Design review of a nanobody against a TACK group ferredoxin family protein

Target sequence, possibly one domain of the protein: MRSLSQEKTYLGIPRKEIKWYPTINHELCTGCRICVEFCHEHVYEKQGDKAVVIRPYDCLVGCESCRPRCPVGAISFPSRDELKKILRELRGKYGYG

Starting nanobody (VHH) sequence: QVQLVESGGGMVQPGGSLRLSCAASGFKSDDYLDSWVRRAPGKGPEWVSDILEKLDDIWYADSVKGRFTISRDNAKNTLYLQMNSLKPEDTALYYCARVEDYYGISEEHWGQGTQVTVSS

Predicted starting complex, target first:
């Protein structure tokens, strides 16, 4: 069994193995800070005149609530089907085997 | 307090069927993974099947695929394992388990197990 004392997990899977986090299209981003202020997990910061994803693994797995709040549509996430595939593969690796 | 209680085990002949139940109570999270895990005599735990509530997705070990079906009844907060075409190799103590996730903290809970014995 994995130690949980220092490592963030999701359903027993190390969070850093789960490729679920936002991507910002910096050609569209205006630096408005809406995502920075909206995200309760503090995934984003403003750097220069753009928002950047600085804490991707603090994004809650399956959460994409910030995506529709971007006024220019600069935020994207993997699809639900991609997330299911990711979790299925990792569960095989980190499950009871 | 949280609790998982298995039932439905018993003795059957090869080729027979059993349906296991796992009643869950006291859990509050919508973000959890339910599992069936079995332990045969003298062996370590062997994963059997998972159901992920959030994505409504199901996985099976190759050894049981096509013979076992996991399901849930959310109104009864009960997990099921329908076991068909049982073999002597399926003889084991069957546990249900739930891993809950709450803001990056995962907690694992187990039932006490229900015995399945497949013999001539």
């Amino acid at each position: 069994m994995r130690s949980l004392s220092q490592e963030k997990t999701y359903l027993g899977i190390p969070r850093k193995e789960i490729k679920w986090y936002p991507t910002i299209n910096h050609e569209l981003c205006t630096g408005c800070r809406i995502c920075v202020e909206f995200c309760h997990e503090h995934v984003y910061e403003k750097q220069g005149d753009k928002a950047v994803v600085i804490r991707p693994y603090d994004c809650l797995v399956g959460c994409e609530s910030c995506r529709p709040r971007c006024p220019v549509g600069a935020i994207s996430f993997p699809s639900r089907d991609e997330l299911k595939k990711i979790l299925r593969e990792l569960r095989g690796k980190y499950g009871y085997g | 307090q949280v609790q998982l209680v298995e039932s439905g085990g018993g003795m059957v002949q090869p080729g027979g069927s059993l349906r296991l139940s796992c009643a869950a109570s006291g859990f509050k999270s919508d973000d959890y993974l339910d599992s069936w895990v079995r332990r045969a005599p003298g062996k370590g735990p062997e994963w059997v099947s998972d159901i992920l509530e959030k994505l409504d997705d199901i996985w099976y070990a190759d050894s049981v695929k096509g013979r076992f079906t996991i399901s849930r009844d959310n109104a009864k907060n009960t997990l099921y394992l329908q076991m068909n075409s049982l073999k002597p190799e399926d003889t084991a103590l069957y546990y249900c388990a739930r891993v809950e996730d709450y803001y990056g903290i995962s907690e694992e809970h187990w039932g006490q197990g229900t015995q399945v014995t497949v013999s001539s």

The site combined target loops, chiefly Q6 to G12, E41, L60 and G95 to G97, with a helical face where L83 and L87 lie among the basic R80, K84, R88 and R91. All structures and effects on binding were computed by a predictive model, and none was measured. Numbering is sequential along each chain, without an antibody scheme. Each variant was made from the template, the best design at that point.

The first variant carried D101L in the binder's CDR3. The starting design had no reliable placement on the target, so the contacts of its residues were unknown. Relative to the template, D101L weakened the predicted association. The variant could not be placed reliably either, leaving the loss unexplained.

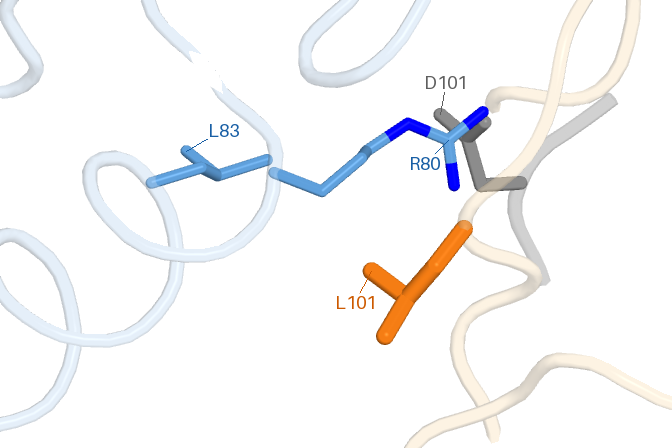
D101L near target R80 and L83, with the old binder laid onto the new pose, the old side chain gray, the new one orange and target residues blue. In every panel, a dashed line is a polar contact in that particular model; only those that persist from model to model count as bonds in the text.

The next variant combined D31Y in CDR1, L52V in CDR2 and D101T, replacing two acidic side chains and shortening a leucine. It was predicted to bind more loosely than the template. Its pose was uncertain, and no single mutation could be blamed.

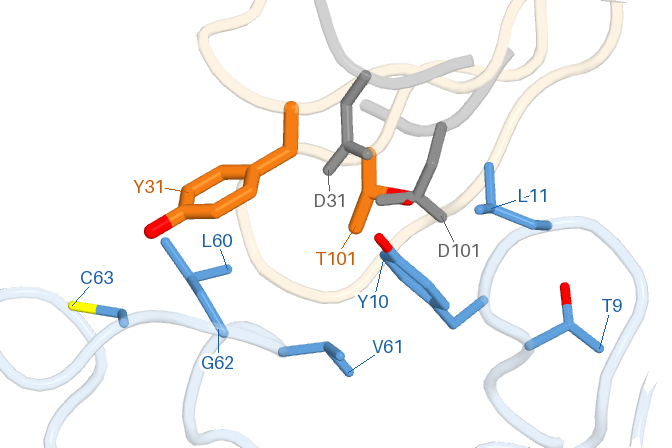
D31Y and D101T with target T9 to L11 and L60 to C63.

L52V was tried again, with D101P and G104S in CDR3. The set seemed to diminish predicted affinity. Adding proline and removing glycine both restrict a loop, but there was no dependable structure to show whether that mattered.

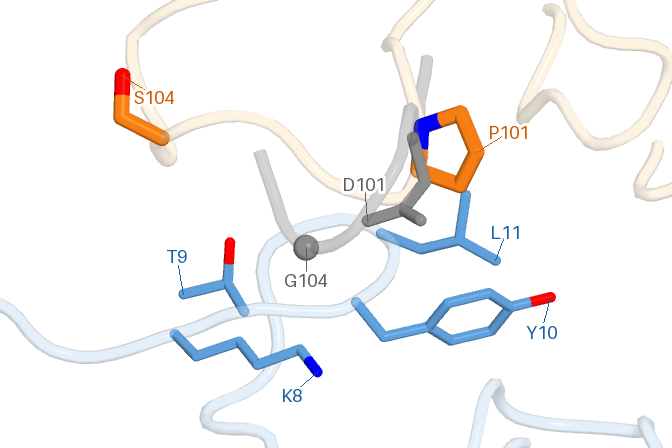
D101P and G104S with target K8 to L11.

L55W and D101W put large aromatic side chains into CDR2 and CDR3. Given these mutations, the model expected diminished binding. The added hydrophobic surface brought no settled pose, and the starting design remained the template.

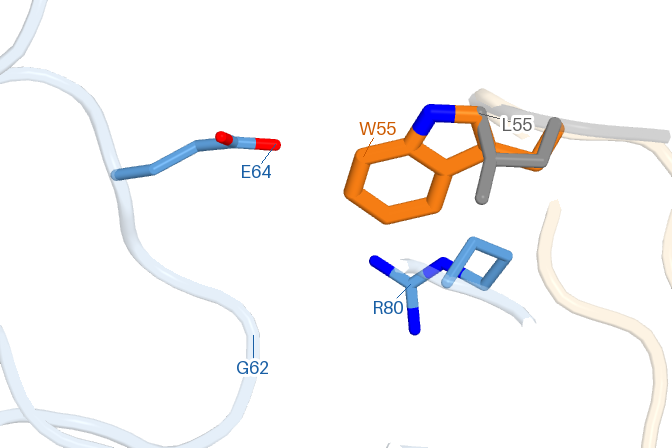
L55W near target G62, E64 and R80, with the old binder laid onto the new pose.

E108Y replaced a glutamate near the end of CDR3. It greatly strengthened the predicted association, and the variant became the template. The binder now took a defined position, with its Y108 against target Y96. An uncharged side chain probably suited this aromatic neighbor better than a carboxylate, which is costly to take out of water.

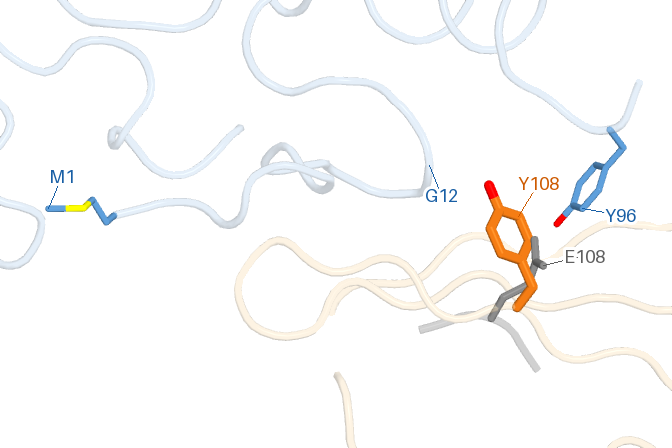
E108Y with target M1, G12 and Y96.

L52F and K54Y in CDR2 came with I105S in CDR3. In the template, binder L52 grazed target L11 and L87, K54 hydrogen-bonded to the backbone of target V61, and I105 brushed target Q6 and T9. The result was modelled as a much looser binder, with no reliable pose. The new rings may have crowded the interface, or the lysine's bond may have been missed, but these effects were not separated.

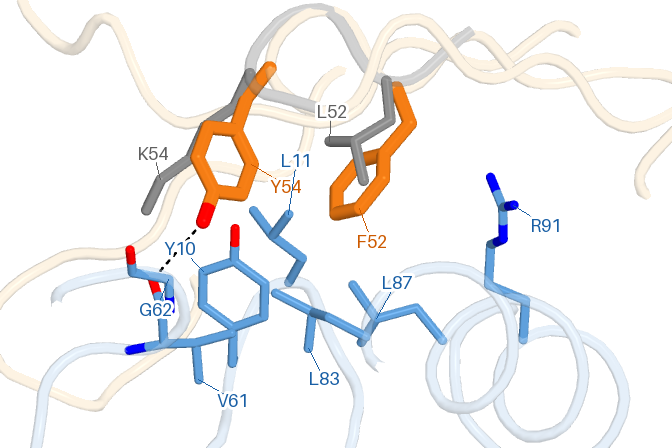
K54Y and L52F among target residues including L11, V61, L87 and R91.

L33N and S106W changed CDR1 and CDR3. Binder L33 had rested on target R91, while S106 had hydrogen-bonded to target T9 and the backbone of L11 and G12, also packing against L11. The pair appeared to cut predicted affinity sharply, and the binder's position became uncertain. Tryptophan plausibly could not fit where serine's small hydroxyl met the loop, though losing the leucine may also have counted.

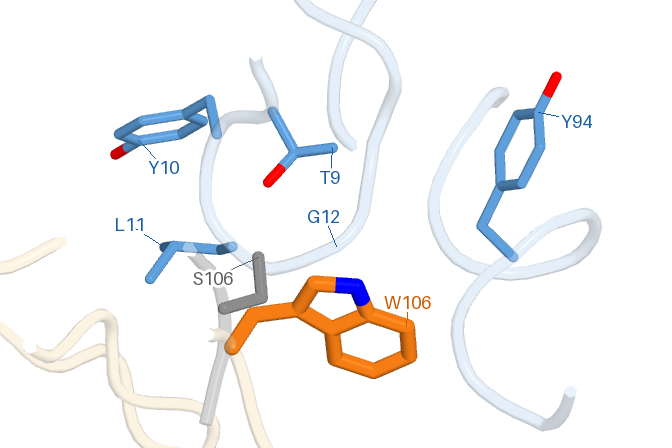
S106W with target T9 to G12 and Y94.

W59P replaced a CDR2 tryptophan that lay against target R88. With this mutation alone, the model expected far poorer binding and could no longer place the binder with confidence. Proline lacks a backbone amide hydrogen and may have distorted the strand, so the result did not establish a need for tryptophan itself.

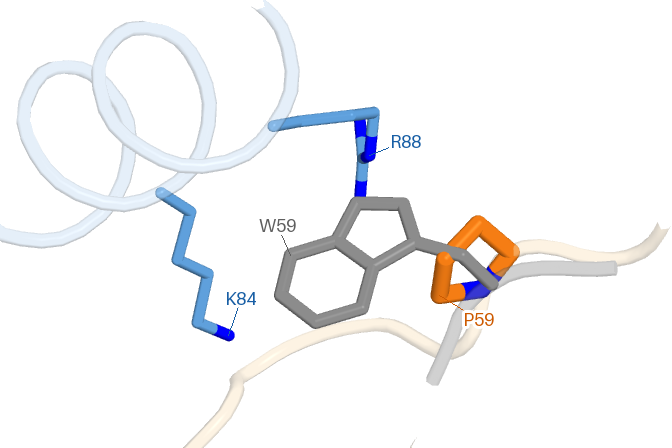
W59P near target K84 and R88, with the variant laid onto the earlier design's pose.

D31V and S35V in CDR1 were combined with I105T. Binder D31 had packed against and hydrogen-bonded to target Y10, S35 had met target Y96, and I105 had skimmed target Q6 and T9. Compared with the template, the mutations weakened the computed association. V31 lay against target Y10 and L11 without the hydrogen bond, V35 had no lasting contact, and T105 only grazed target T9. Elsewhere, binder L33 shifted from target R91 to L11, W59 moved from target R88 to R91, W47 reached target G95, and K54 lost its bond to target V61. The new packing may not have repaid the lost polar contacts.

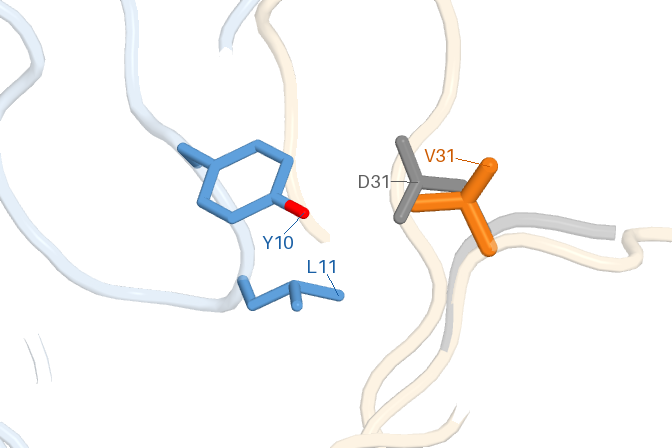
D31V with target Y10 and L11.

D101Q, G104H and I105Y all fell in CDR3. Binder D101 had leaned on target Y10, G104 had made a backbone-to-backbone hydrogen bond with target T9, and I105 had lightly touched target Q6 and T9. This variant was predicted to bind more tightly and became the template. Q101 kept the packing and added hydrogen bonds to the backbone of target T9 and L11. H104 kept the backbone bond, packed against target K8, D58 and L60, and hydrogen-bonded to target E41, while Y105 settled on target Q6. Binder L33 gained target L11, and binder D57 left target K84. Fuller engagement of the target's N-terminal loop was the likely benefit, with the credit belonging to the set.

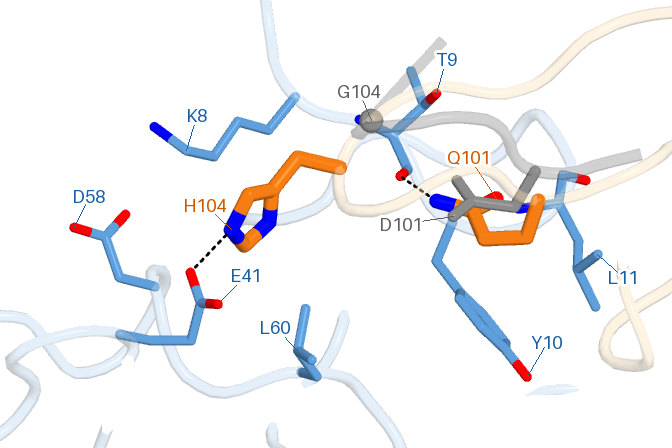
G104H and D101Q with target K8 to L11, E41, D58 and L60.

I58P in CDR2 was paired with Y108V. In this template, binder I58 only brushed target R88, and Y108 only brushed target G12. The pair seemed to leave predicted affinity intact and was not adopted. P58 grazed target R88 and R91, and V108 packed against target Y96. Binder S35 also engaged target Y96 and W47 met target G95, while L33 lost target R91. This suggested that the earlier gain at binder position 108 owed more to replacing glutamate than to adding a ring.

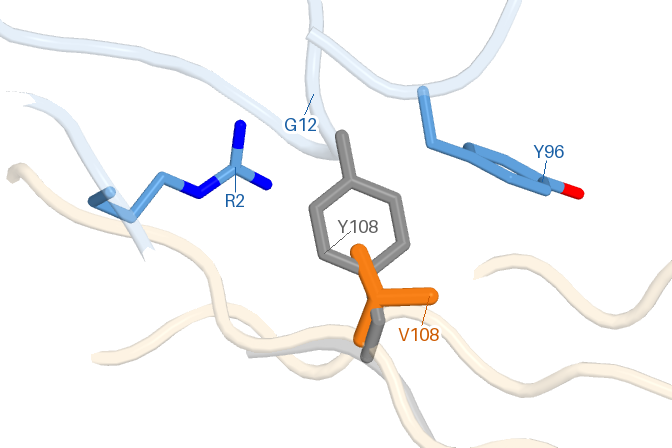
Y108V with target R2, G12 and Y96.

Q101N shortened the amide that reached the backbone of target T9 and L11, and Y103G removed a ring that skimmed target E41 and L60. Given both, the model expected essentially unaltered binding, and the template stayed. N101 kept the packing on target Y10 and the bond to L11, but lost the bond to T9. G103 grazed target L60, and binder Y108 closed onto target G12. A shorter amide apparently sufficed.

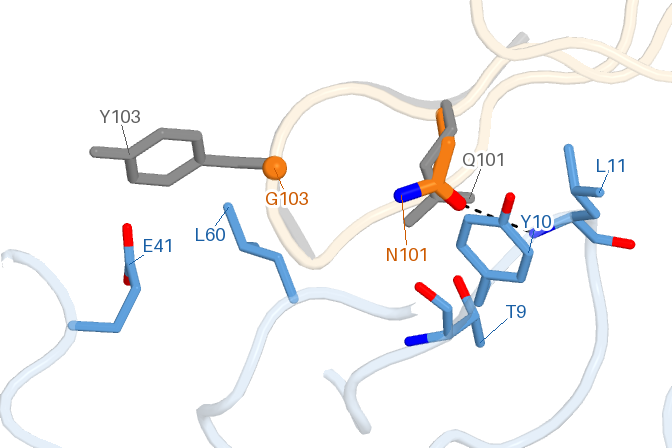
Q101N and Y103G with target T9 to L11, E41 and L60.

V99W and H104M altered a CDR3 valine resting on target L11 and the histidine lying among target K8, E41, D58 and L60. They did not appreciably alter the predicted association and were not kept. W99 covered target L11 and G12, while M104 preserved the histidine's packing and backbone bond but not its bond to target E41. Binder D57 regained target K84, and S106 lost its bond to target L11. The bond to target E41 therefore looked dispensable, unless the added packing offset its loss.

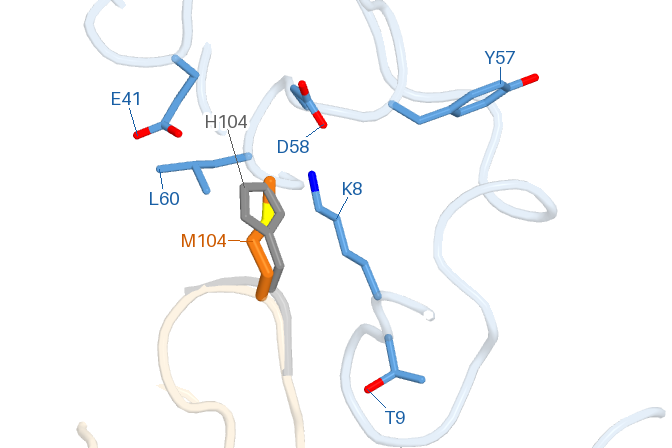
H104M with target K8, T9, E41, Y57, D58 and L60.

Y103F removed the hydroxyl from the binder tyrosine at the edge of target E41 and L60. The resulting binder was predicted to be about as tight as the template, which was retained. F103 made the same glancing contacts, so the hydroxyl probably contributed little.

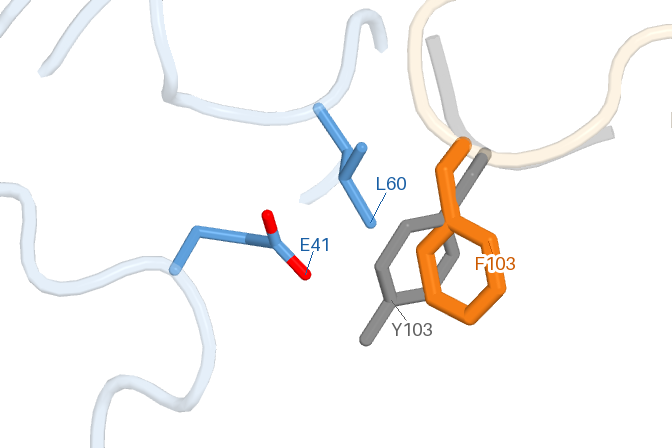
Y103F with target E41 and L60.

E107D shortened a CDR3 glutamate that had no consistent partner on the target. It appeared to leave computed affinity where it was and was not carried forward. D107 found no partner either, as might be expected of a position outside the interface.

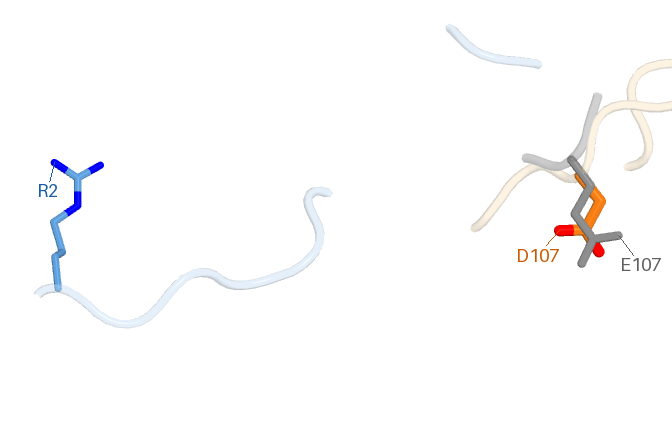
E107D with target R2.

L52M and W59L changed CDR2. Binder L52 had only grazed target L11, L87 and R91, and W59 had no persistent contact in this template. Given the pair, the model expected improved binding, and the variant became the template. M52 packed against target L87 and R91, and L59 against target R88 and R91. Binder D57 gained packing on target R88 and a backbone hydrogen bond to R91, framework V37 reached target Y96, and binder L33 left target R91. Flexible aliphatic side chains probably fitted well along the leucine and the nonpolar arginine stems of this helix, though neither mutation was tested alone.

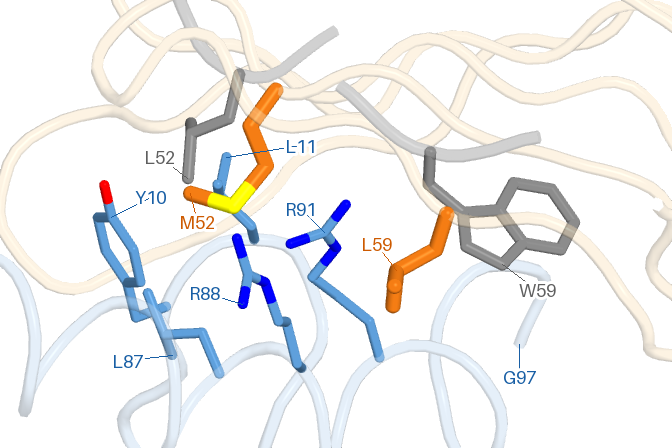
L52M and W59L with target Y10, L11, L87, R88, R91 and G97.

That variant was the best overall, carrying L52M, W59L, D101Q, G104H, I105Y and E108Y. It was predicted to bind far better than the starting design, with moderate confidence in the modelled interface.

Final sequence: QVQLVESGGGMVQPGGSLRLSCAASGFKSDDYLDSWVRRAPGKGPEWVSDIMEKLDDILYADSVKGRFTISRDNAKNTLYLQMNSLKPEDTALYYCARVEQYYHYSEYHWGQGTQVTVSS

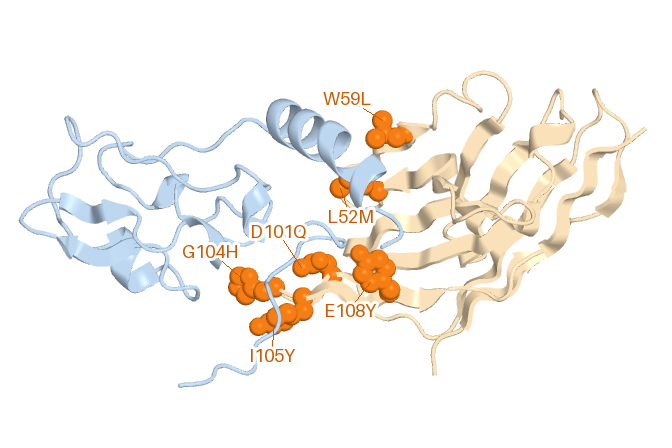
The final complex, with the target pale blue, the binder pale orange and side chains that differ from the start as orange spheres.

The predictions favored a binder that held three parts of this target. Along the target's Q6 to G12 loop, they favored hydrogen bonding, much of it to backbone, from a small serine at binder position 106, an amide at 101 and aspartate at 31. Histidine or methionine at 104 and tyrosine at 105 supplied packing. On the basic helix, they favored aliphatic binder residues M52, L55 and L59, alongside salt bridges from binder D50 to target R91 and from D57 to target R88 and R91, although those two acids were never varied. Around target Y96, they favored an uncharged residue at binder position 108, tyrosine or valine, with framework V37, P45, W47 and W110 also contacting the target's ring.

Binder positions 103 and 107 tolerated the changes tried. The clearest things to avoid were glutamate at 108, proline at 59 and, in the starting design, leucine at 101. Bulk at 106, aromatic rings at 52 and 54, and valines at 31 and 35 were also disfavored, but only as parts of combined mutations.